Researcher: The target is a YgjP-like metallopeptidase domain-containing protein from Idiomarinaceae.

Target sequence: MQVGGHSVEITRKRIKHLYLRVKAPGTVQVSAPKHWPMLYVRSLVKARQNWIEQQLDKLAQQPTMLAPSYEEGATIYFTGKAYQLRAVATSQRAMVSINDPHITLQLKQPTDLVARERLLDKWYRQQLKQRIEQLLDYWQPIMRVAASDFGVRKMKTRWGSCNIRSKKIWLNFDLIKKAPESLEYVVVHELTHLYERYHNQRFYRLMDEFLPDWQARKHSLNHHE

Starting minibinder: MIREIELDELTGLPPGARIYIEDDIVYATYQDGNYAILFIVPIDESVDLEELADDLIEEIDSQ

The predicted pose of the binder on its target:
Amino acid sequence: MQVGGHSVEITRKRIKHLYLRVKAPGTVQVSAPKHWPMLYVRSLVKARQNWIEQQLDKLAQQPTMLAPSYEEGATIYFTGKAYQLRAVATSQRAMVSINDPHITLQLKQPTDLVARERLLDKWYRQQLKQRIEQLLDYWQPIMRVAASDFGVRKMKTRWGSCNIRSKKIWLNFDLIKKAPESLEYVVVHELTHLYERYHNQRFYRLMDEFLPDWQARKHSLNHHE
Amino acid sequence: MIREIELDELTGLPPGARIYIEDDIVYATYQDGNYAILFIVPIDESVDLEELADDLIEEIDSQ
């Protein structure tokens, strides 16, 4: 549909609440509940025309930022330790290996920076998931709780979250670059939300019981890698 | 009239996020200059504010 001369894409989904998204370079998307009348959806979206235009104006004023490349010899982090990145050619399946002080990417086209990034990020995700599984296997019996599932996602605002309804926990992808004690802290923190949603006195008493040094781990995570 | 809805201070809405009521509609929103979200929840629905906040956070982090 058109809103003030801007193209708005509407998608129906199995969701409870309608929402709008505006993101760079200037896309406007609406996700609407599957059973809602389209006329009603359009009326709600049109009522937000000023909000849409304000967000599009803000995007037009933002400078573009480029992500760093994965060049040979770049410093990368894994489990709180710095390594130097190497890329070497192989005719076999792509893989990642660690030989201190190096993390070596073996891939068919080692000069392809996109392929390096993809391989490293896939390996990071695999490594993080394995460690989360081990931590859940250890902590869930001790804490007498069980998350319904876990996920890994790059998160802008938090190191983790607990969805109250589904009881699924989310861990920030970047935790694999941090000390193992930081990952453990976040896992215990999100599991504690299965007892207490809010960061109140009860929540902190539970944290003191399960992970007595949690404040030091939180400080280390927020002030250093 | 706009009425701000404050969840428990420890619920942890991220900076740039807010929940408010205007004209019998609950809004949950976030913006950071490159990305913006607006949830529109008519009050005549059953509204779970904590669930709405969790849905907002999940959407922020999904990009």
């Amino acid at each position: 549909m058109q809103v003030g001369g801007h193209s708005v894409e509407i998608t129906r989904k199995r969701i409870k609440h309608l929402y709008l998204r505006v993101k760079a370079p200037g896309t406007v998307q609406v996700s609407a509940p599957k059973h809602w009348p389209m006329l009603y959806v359009r009326s709600l979206v049109k009522a937000r025309q000023n909000w849409i235009e304000q967000q599009l104006d803000k995007l037009a004023q933002q400078p573009t930022m480029l992500a760093p490349s994965y060049e040979e010899g770049a410093t990368i982090y894994f489990t709180g330790k710095a390594y130097q990145l190497r890329a070497v050619a192989t005719s076999q399946r792509a893989m990642v290996s660690i030989n201190d002080p190096h993390i070596t990417l073996q891939l068919k086209q080692p000069t392809d920076l996109v392929a390096r990034e993809r391989l490293l990020d896939k390996w990071y995700r695999q490594q993080l998931k394995q460690r989360i599984e081990q931590l859940l296997d250890y902590w869930q019996p001790i804490m007498r709780v069980a998350a319904s599932d876990f996920g890994v996602r790059k998160m802008k605002t938090r190191w983790g979250s607990c969805n109250i309804r589904s009881k699924k926990i989310w861990l920030n992808f970047d935790l694999i670059k941090k000390a193992p004690e930081s990952l453990e802290y976040v896992v215990v923190h999100e599991l504690t939300h299965l007892y207490e949603r809010y960061h109140n006195q009860r929540f902190y008493r539970l944290m003191d019981e399960f992970l007595p040094d949690w404040q030091a781990r939180k400080h280390s995570l927020n002030h250093h890698e | 009239m706009i009425r701000e809805i404050e969840l428990d201070e420890l619920t942890g809405l991220p900076p740039g996020a807010r929940i408010y009521i205007e004209d019998d509609i609950v809004y949950a929103t976030y913006q950071d200059g490159n990305y913006a979200i607006l949830f529109i929840v008519p009050i005549d629905e059953s509204v779970d504010l904590e669930e709405l906040a969790d849905d907002l956070i999940e959407e922020i982090d999904s990009q």

Modeller: All structures and binding outcomes here are computed predictions, not measurements.

Researcher: The first trial changes the binder's Leu10 to Ile, Thr29 to Ser, Ile57 to Leu and Asp61 to Ser. What happens?

Modeller: Predicted affinity is about level, so the start remains the current lead. Ile10 adds contact with target His189, while Ser61 loses a hydrogen bond to the backbone of target Lys156. Gains and losses may cancel.

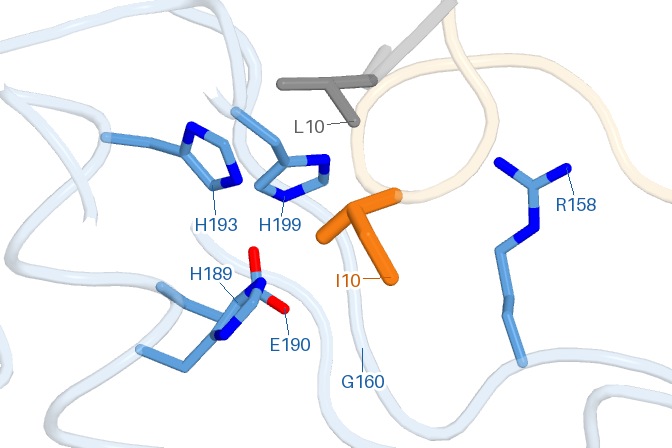
Leu10 to Ile near target His189 and His199, with the old side chain gray, the new orange and target residues blue. The close-ups each come from a single predicted structure, whose polar contacts are dashed; some don't hold up in repeat predictions, and the text doesn't count them.

Researcher: And Ile40 to Ala, in the third strand?

Modeller: The predicted effect is neutral. Alanine keeps the backbone pairing with target Leu18 but gives up target Leu20, Leu44 and Arg48. Binder Ile25 and Tyr20 pick up the latter two, perhaps compensating.

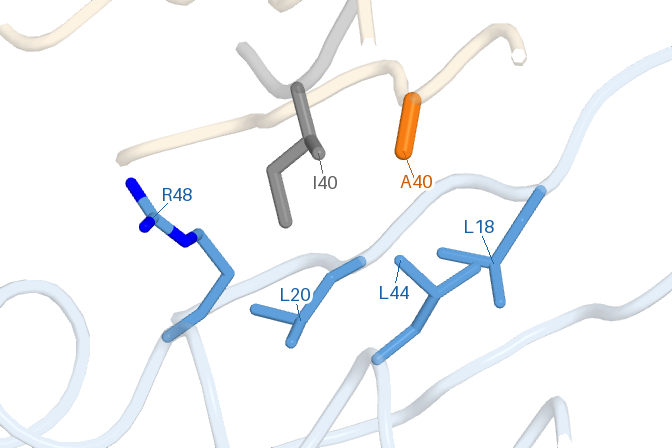
Ile40 to Ala with target Leu18, Leu20, Leu44 and Arg48.

Researcher: What about Ser62 to Thr, in the helix?

Modeller: Predicted binding hardly changes. Contact with target Arg153 fades, as does binder Glu59's salt bridge to target Arg21, so these seem dispensable here.

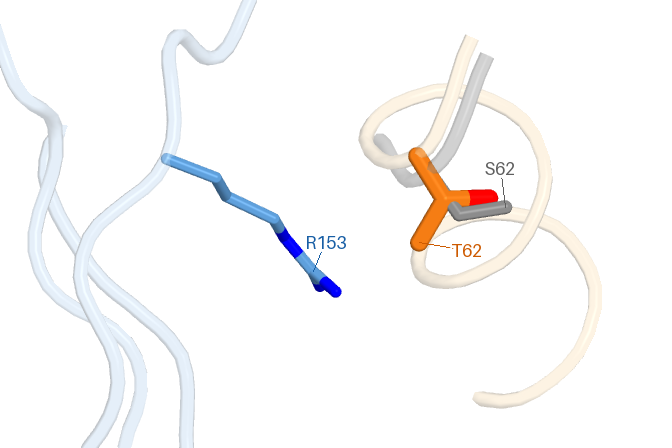
Ser62 to Thr with target Arg153.

Researcher: Gly12 to Asn, in a loop?

Modeller: It is expected to make little difference. Glycine only grazes target Arg158, and asparagine finds no lasting partner.

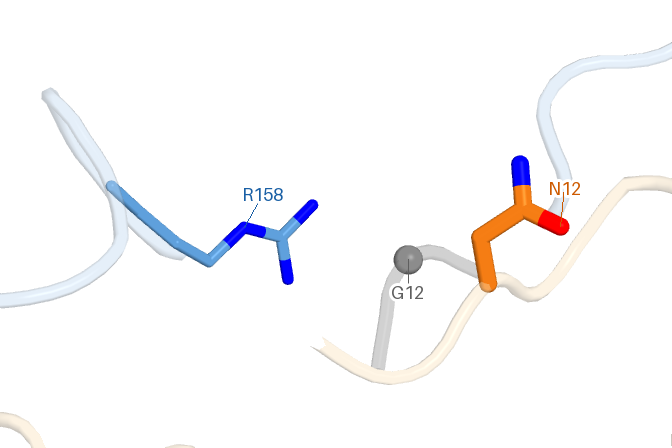
Gly12 to Asn with target Arg158.

Researcher: How do the strand replacements Glu22 to Gln and Leu38 to Tyr fare?

Modeller: They are predicted to weaken binding greatly, leaving no reliable bound arrangement. Leu38 normally lies against target Arg48 and Trp51, where tyrosine may be too bulky, though this trial cannot separate the replacements.

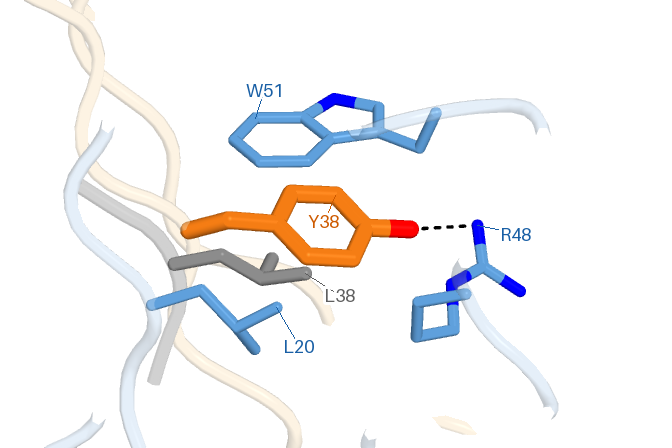
Leu38 to Tyr with target Leu20, Arg48 and Trp51.

Researcher: Next come Glu22 to Arg, Gln31 to Asn, Phe39 to Ile and Asp61 to Glu.

Modeller: This is a better predicted binder and becomes the current lead. On the helix, the longer Glu61 trades target Met155 and Lys156 for hydrogen bonds with Thr157. In the strands, Ile39 still covers target His17 and Tyr19, and Asn31 holds target Gln55 but releases Lys58. Arg22 puts positive charge near target Arg48, normally a liability. No single replacement can take the credit.

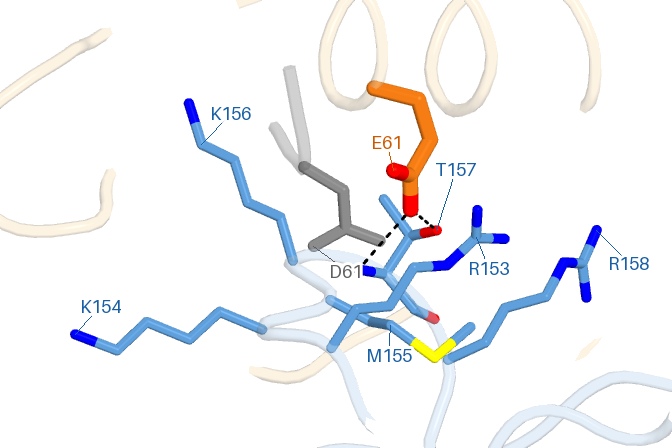
Asp61 to Glu beside target Met155, Lys156 and Thr157.

Researcher: What of Asp8 to Ser, Leu38 to Phe, Glu59 to Val and Glu61 to Asp?

Modeller: Predicted affinity is much lower. Uncharged Val59 loses the salt bridge to target Arg21, although Asp61 gains one to target Arg158. Phe38 brings a larger ring among the same neighbours, and Ser8 stays clear of the target. The lost charge or the extra bulk could be responsible.

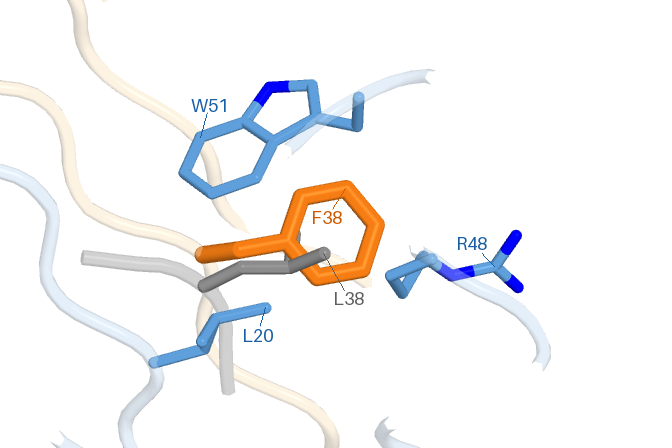
Leu38 to Phe with target Leu20, Arg48 and Trp51.

Researcher: Tyr20 to Trp with Ala36 to Tyr, both in strands?

Modeller: The pair is expected to hurt badly. Trp20 loses a faint contact with target Arg48. Tyr36 reaches beyond target Trp51 and Gln55 to Lys58 and Leu59, but binder Asn31 loses its hydrogen bond to Gln55. The added contacts may reflect crowding.

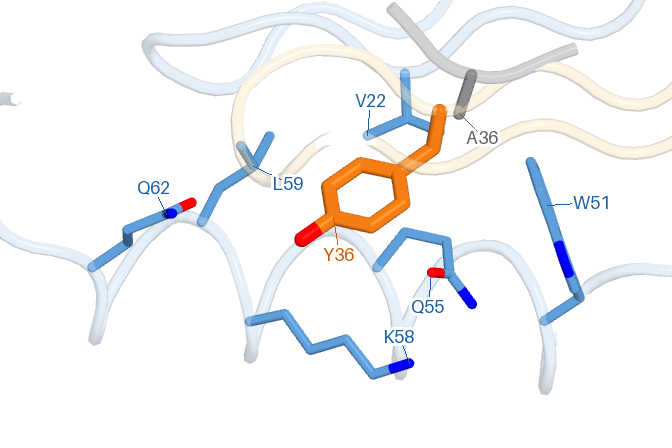
Ala36 to Tyr among target Trp51, Gln55, Lys58 and Leu59.

Researcher: And Ile39 to Pro?

Modeller: The predicted effect is strongly negative, and the binder cannot be placed with confidence. Ile39 rests on target His17 and Tyr19, within the strand that pairs with the target. Proline lacks an amide hydrogen and restricts the backbone, so it probably distorts that strand.

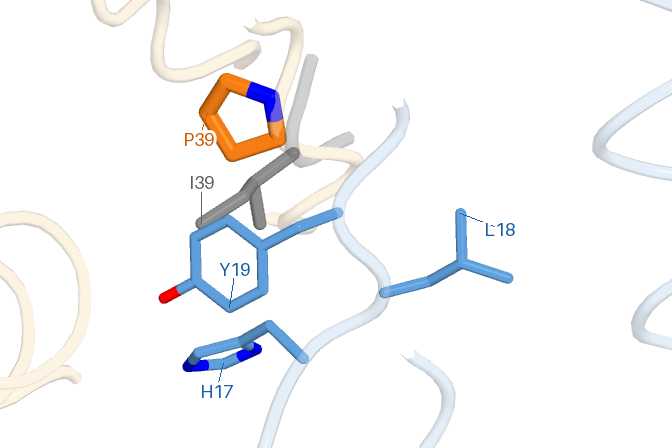
Ile39 to Pro with target His17, Leu18 and Tyr19.

Researcher: What follows from Ile40 to Thr and Leu52 to Arg?

Modeller: A far poorer predicted binder, with no dependable docking. Threonine puts a polar group by target Leu18, while arginine adds charge at a helix position that only skims target His17 and may support the binder's fold. Either could matter.

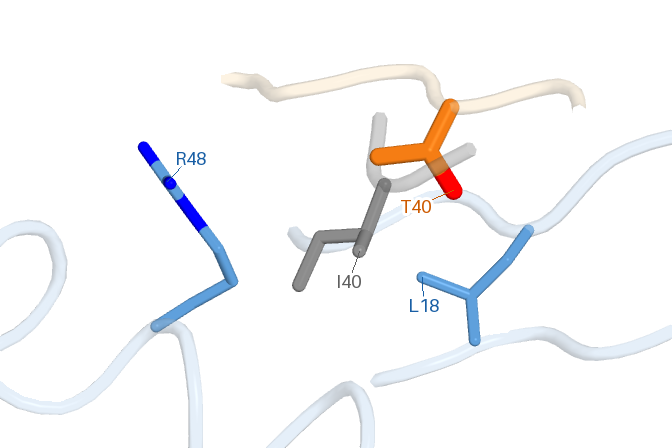
Ile40 to Thr with target Leu18 and Arg48.

Researcher: What does Leu38 to Phe do alone?

Modeller: It is predicted to weaken binding sharply. The backbone pairing and contacts with target Leu20, Arg48 and Trp51 persist, so lost contacts are not the explanation. With tyrosine also in a poor variant, I infer that this site suits flexible leucine better than a rigid ring.

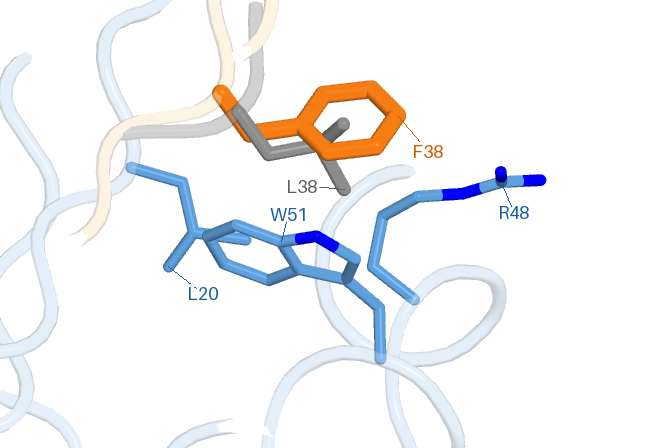
Leu38 to Phe beside target Leu20, Arg48 and Trp51.

Researcher: Now Glu9 to Val, Arg22 to Ser, Ala36 to Asn and Ile39 to Ala?

Modeller: Predicted affinity is similar, and the current lead stays. The binder shifts: Asn36 loses backbone pairing with target Val22, while Ala39 now pairs with target Leu20 and touches Trp51. Val9 reaches target His199, and Ser22 removes the positive charge near target Arg48. These exchanges may balance.

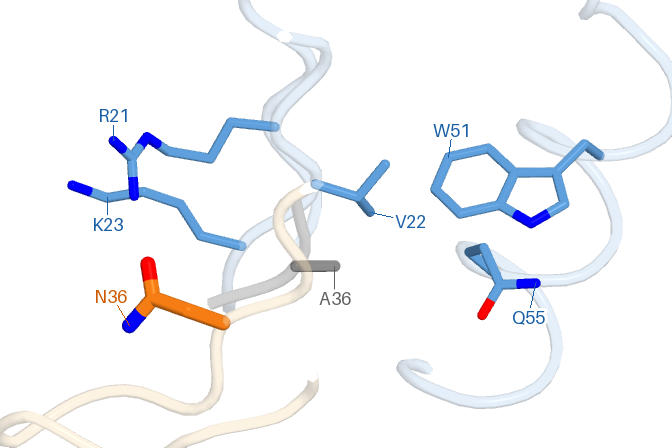
Ala36 to Asn with target Arg21, Val22 and Lys23.

Researcher: Glu51 to Trp, on the helix?

Modeller: That is expected to hurt. A salt bridge to target Lys16 gives way to contact with target Arg165, suggesting that this basic patch prefers an acid.

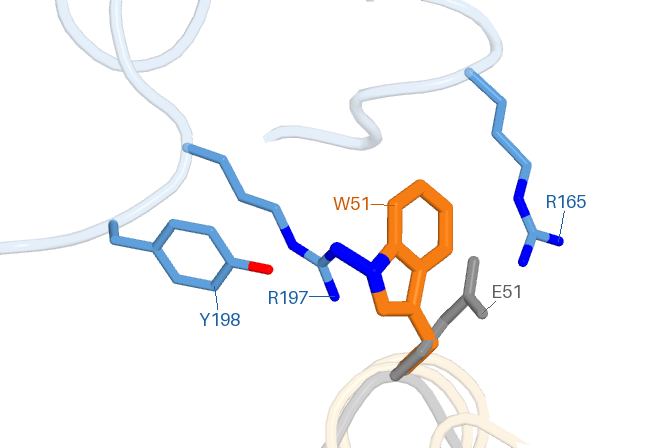
Glu51 to Trp with target Arg165, Arg197 and Tyr198.

Researcher: What about Ile40 to Ala on the current lead?

Modeller: This time it is predicted to strengthen binding, and it is carried forward. Ala40 stays paired with target Leu18 and exchanges target Arg48 for Leu44. Binder Ile25 and Thr29 settle against target Leu44 and Trp51, respectively, perhaps because alanine lets the sheet approach. Those contacts also appear in the earlier, neutral trial, so the benefit seems to depend on the surrounding sequence.

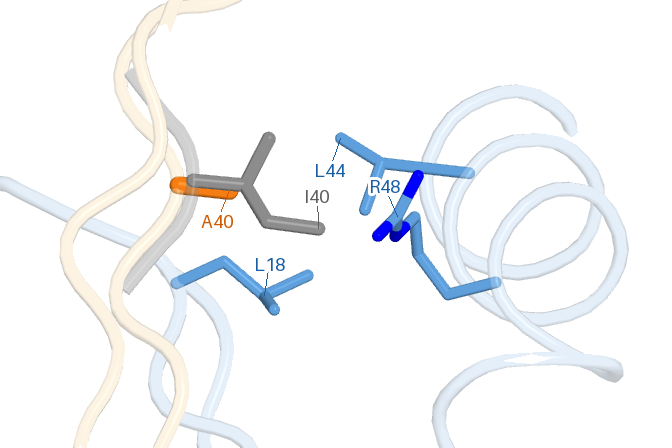
Ile40 to Ala with target Leu18, Leu44 and Arg48.

Researcher: And Tyr27 to Lys, Val41 to Ala, Ile60 to Thr and Glu61 to Pro?

Modeller: Predicted affinity is far lower, with no trustworthy binding mode. Lysine could repel target Arg48 where Tyr27 lies, alanine offers target His17 less surface, and proline may disturb the helix end beside target Lys156 and Thr157. Their shares are unresolved.

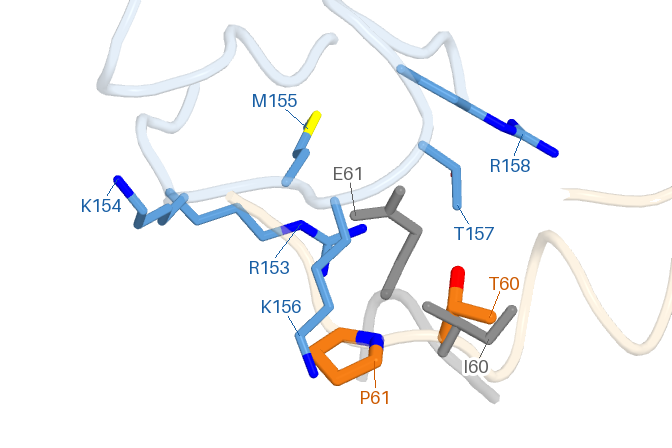
Glu61 to Pro and Ile60 to Thr, overlaid on the earlier pose, with target Arg153 through Arg158.

Researcher: Ile39 to Ser with Glu59 to Lys?

Modeller: The predicted effect is large and negative. Ser39 loses target His17, and Lys59 turns a salt bridge with target Arg21 into a meeting of positive charges. Both plausibly contribute.

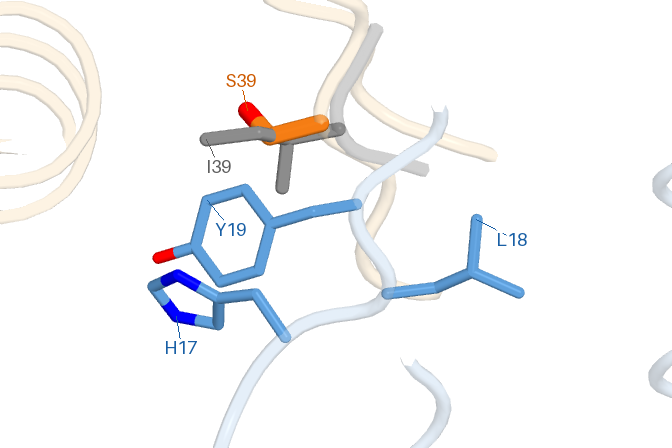
Ile39 to Ser with target His17, Leu18 and Tyr19.

Researcher: Leu10 to Val in the loop, with Glu50 to Arg in the helix?

Modeller: Together they are expected to help, and this becomes the current lead. Neither position holds a lasting target contact before or after, and binder Gln63 loses a hydrogen bond to target Lys23, so the contacts do not explain the gain.

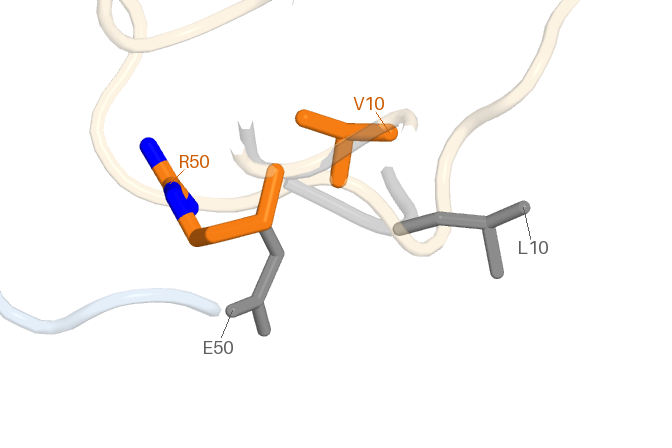
Glu50 to Arg and Leu10 to Val, with no target residue near enough to draw.

Researcher: And Tyr30 to Glu, in the second strand?

Modeller: It is a much poorer predicted binder. Tyrosine lies against target Arg153 and hydrogen-bonds to it. Glutamate does neither despite its complementary charge, suggesting that the ring's reach and surface matter.

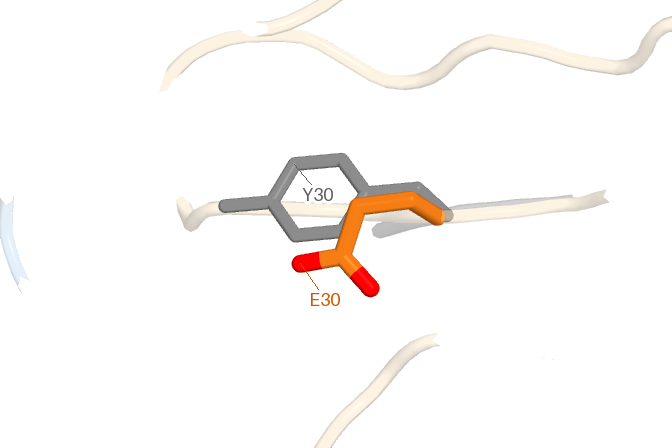
Tyr30 to Glu, with no target residue near enough to draw.

Researcher: Which design is best overall?

Modeller: The one carrying Leu10 to Val, Glu22 to Arg, Gln31 to Asn, Phe39 to Ile, Ile40 to Ala, Glu50 to Arg and Asp61 to Glu. Its predicted affinity is far higher than the start's, and its interface is confidently modelled.

Final sequence: MIREIELDEVTGLPPGARIYIRDDIVYATYNDGNYAILIAVPIDESVDLRELADDLIEEIESQ

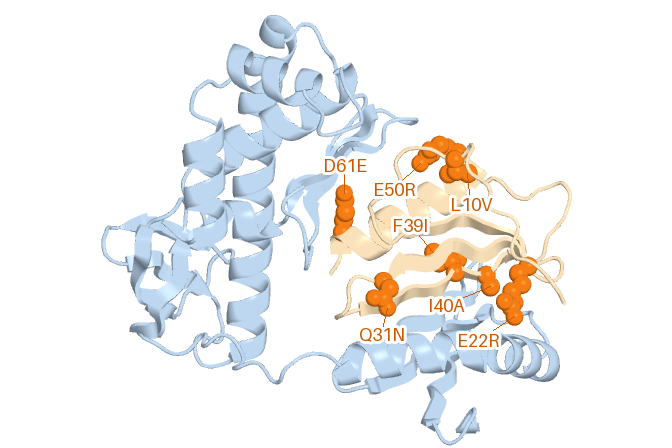
The final complex, target pale blue and binder pale orange, with side chains that differ from the start as orange spheres.

Researcher: What does this target want from a binder?

Modeller: The predictions favor a strand whose positions 36, 38 and 40 pair with the backbone of target Val22, Leu20 and Leu18. Leucine suits 38, flanked by small alanines facing the target's helix, while hydrophobic Ile39 covers target His17 and Tyr19. Around that strand, they favor Tyr30 against target Arg153, and acids at binder positions 51 and 59 for target Lys16 and Arg21.

They argue against an aromatic ring at 38, proline at 39, glutamate at 30 and tryptophan at 51. Bulk at 36 and positive charge at 59 also look unfavorable, though that evidence comes only from combined replacements.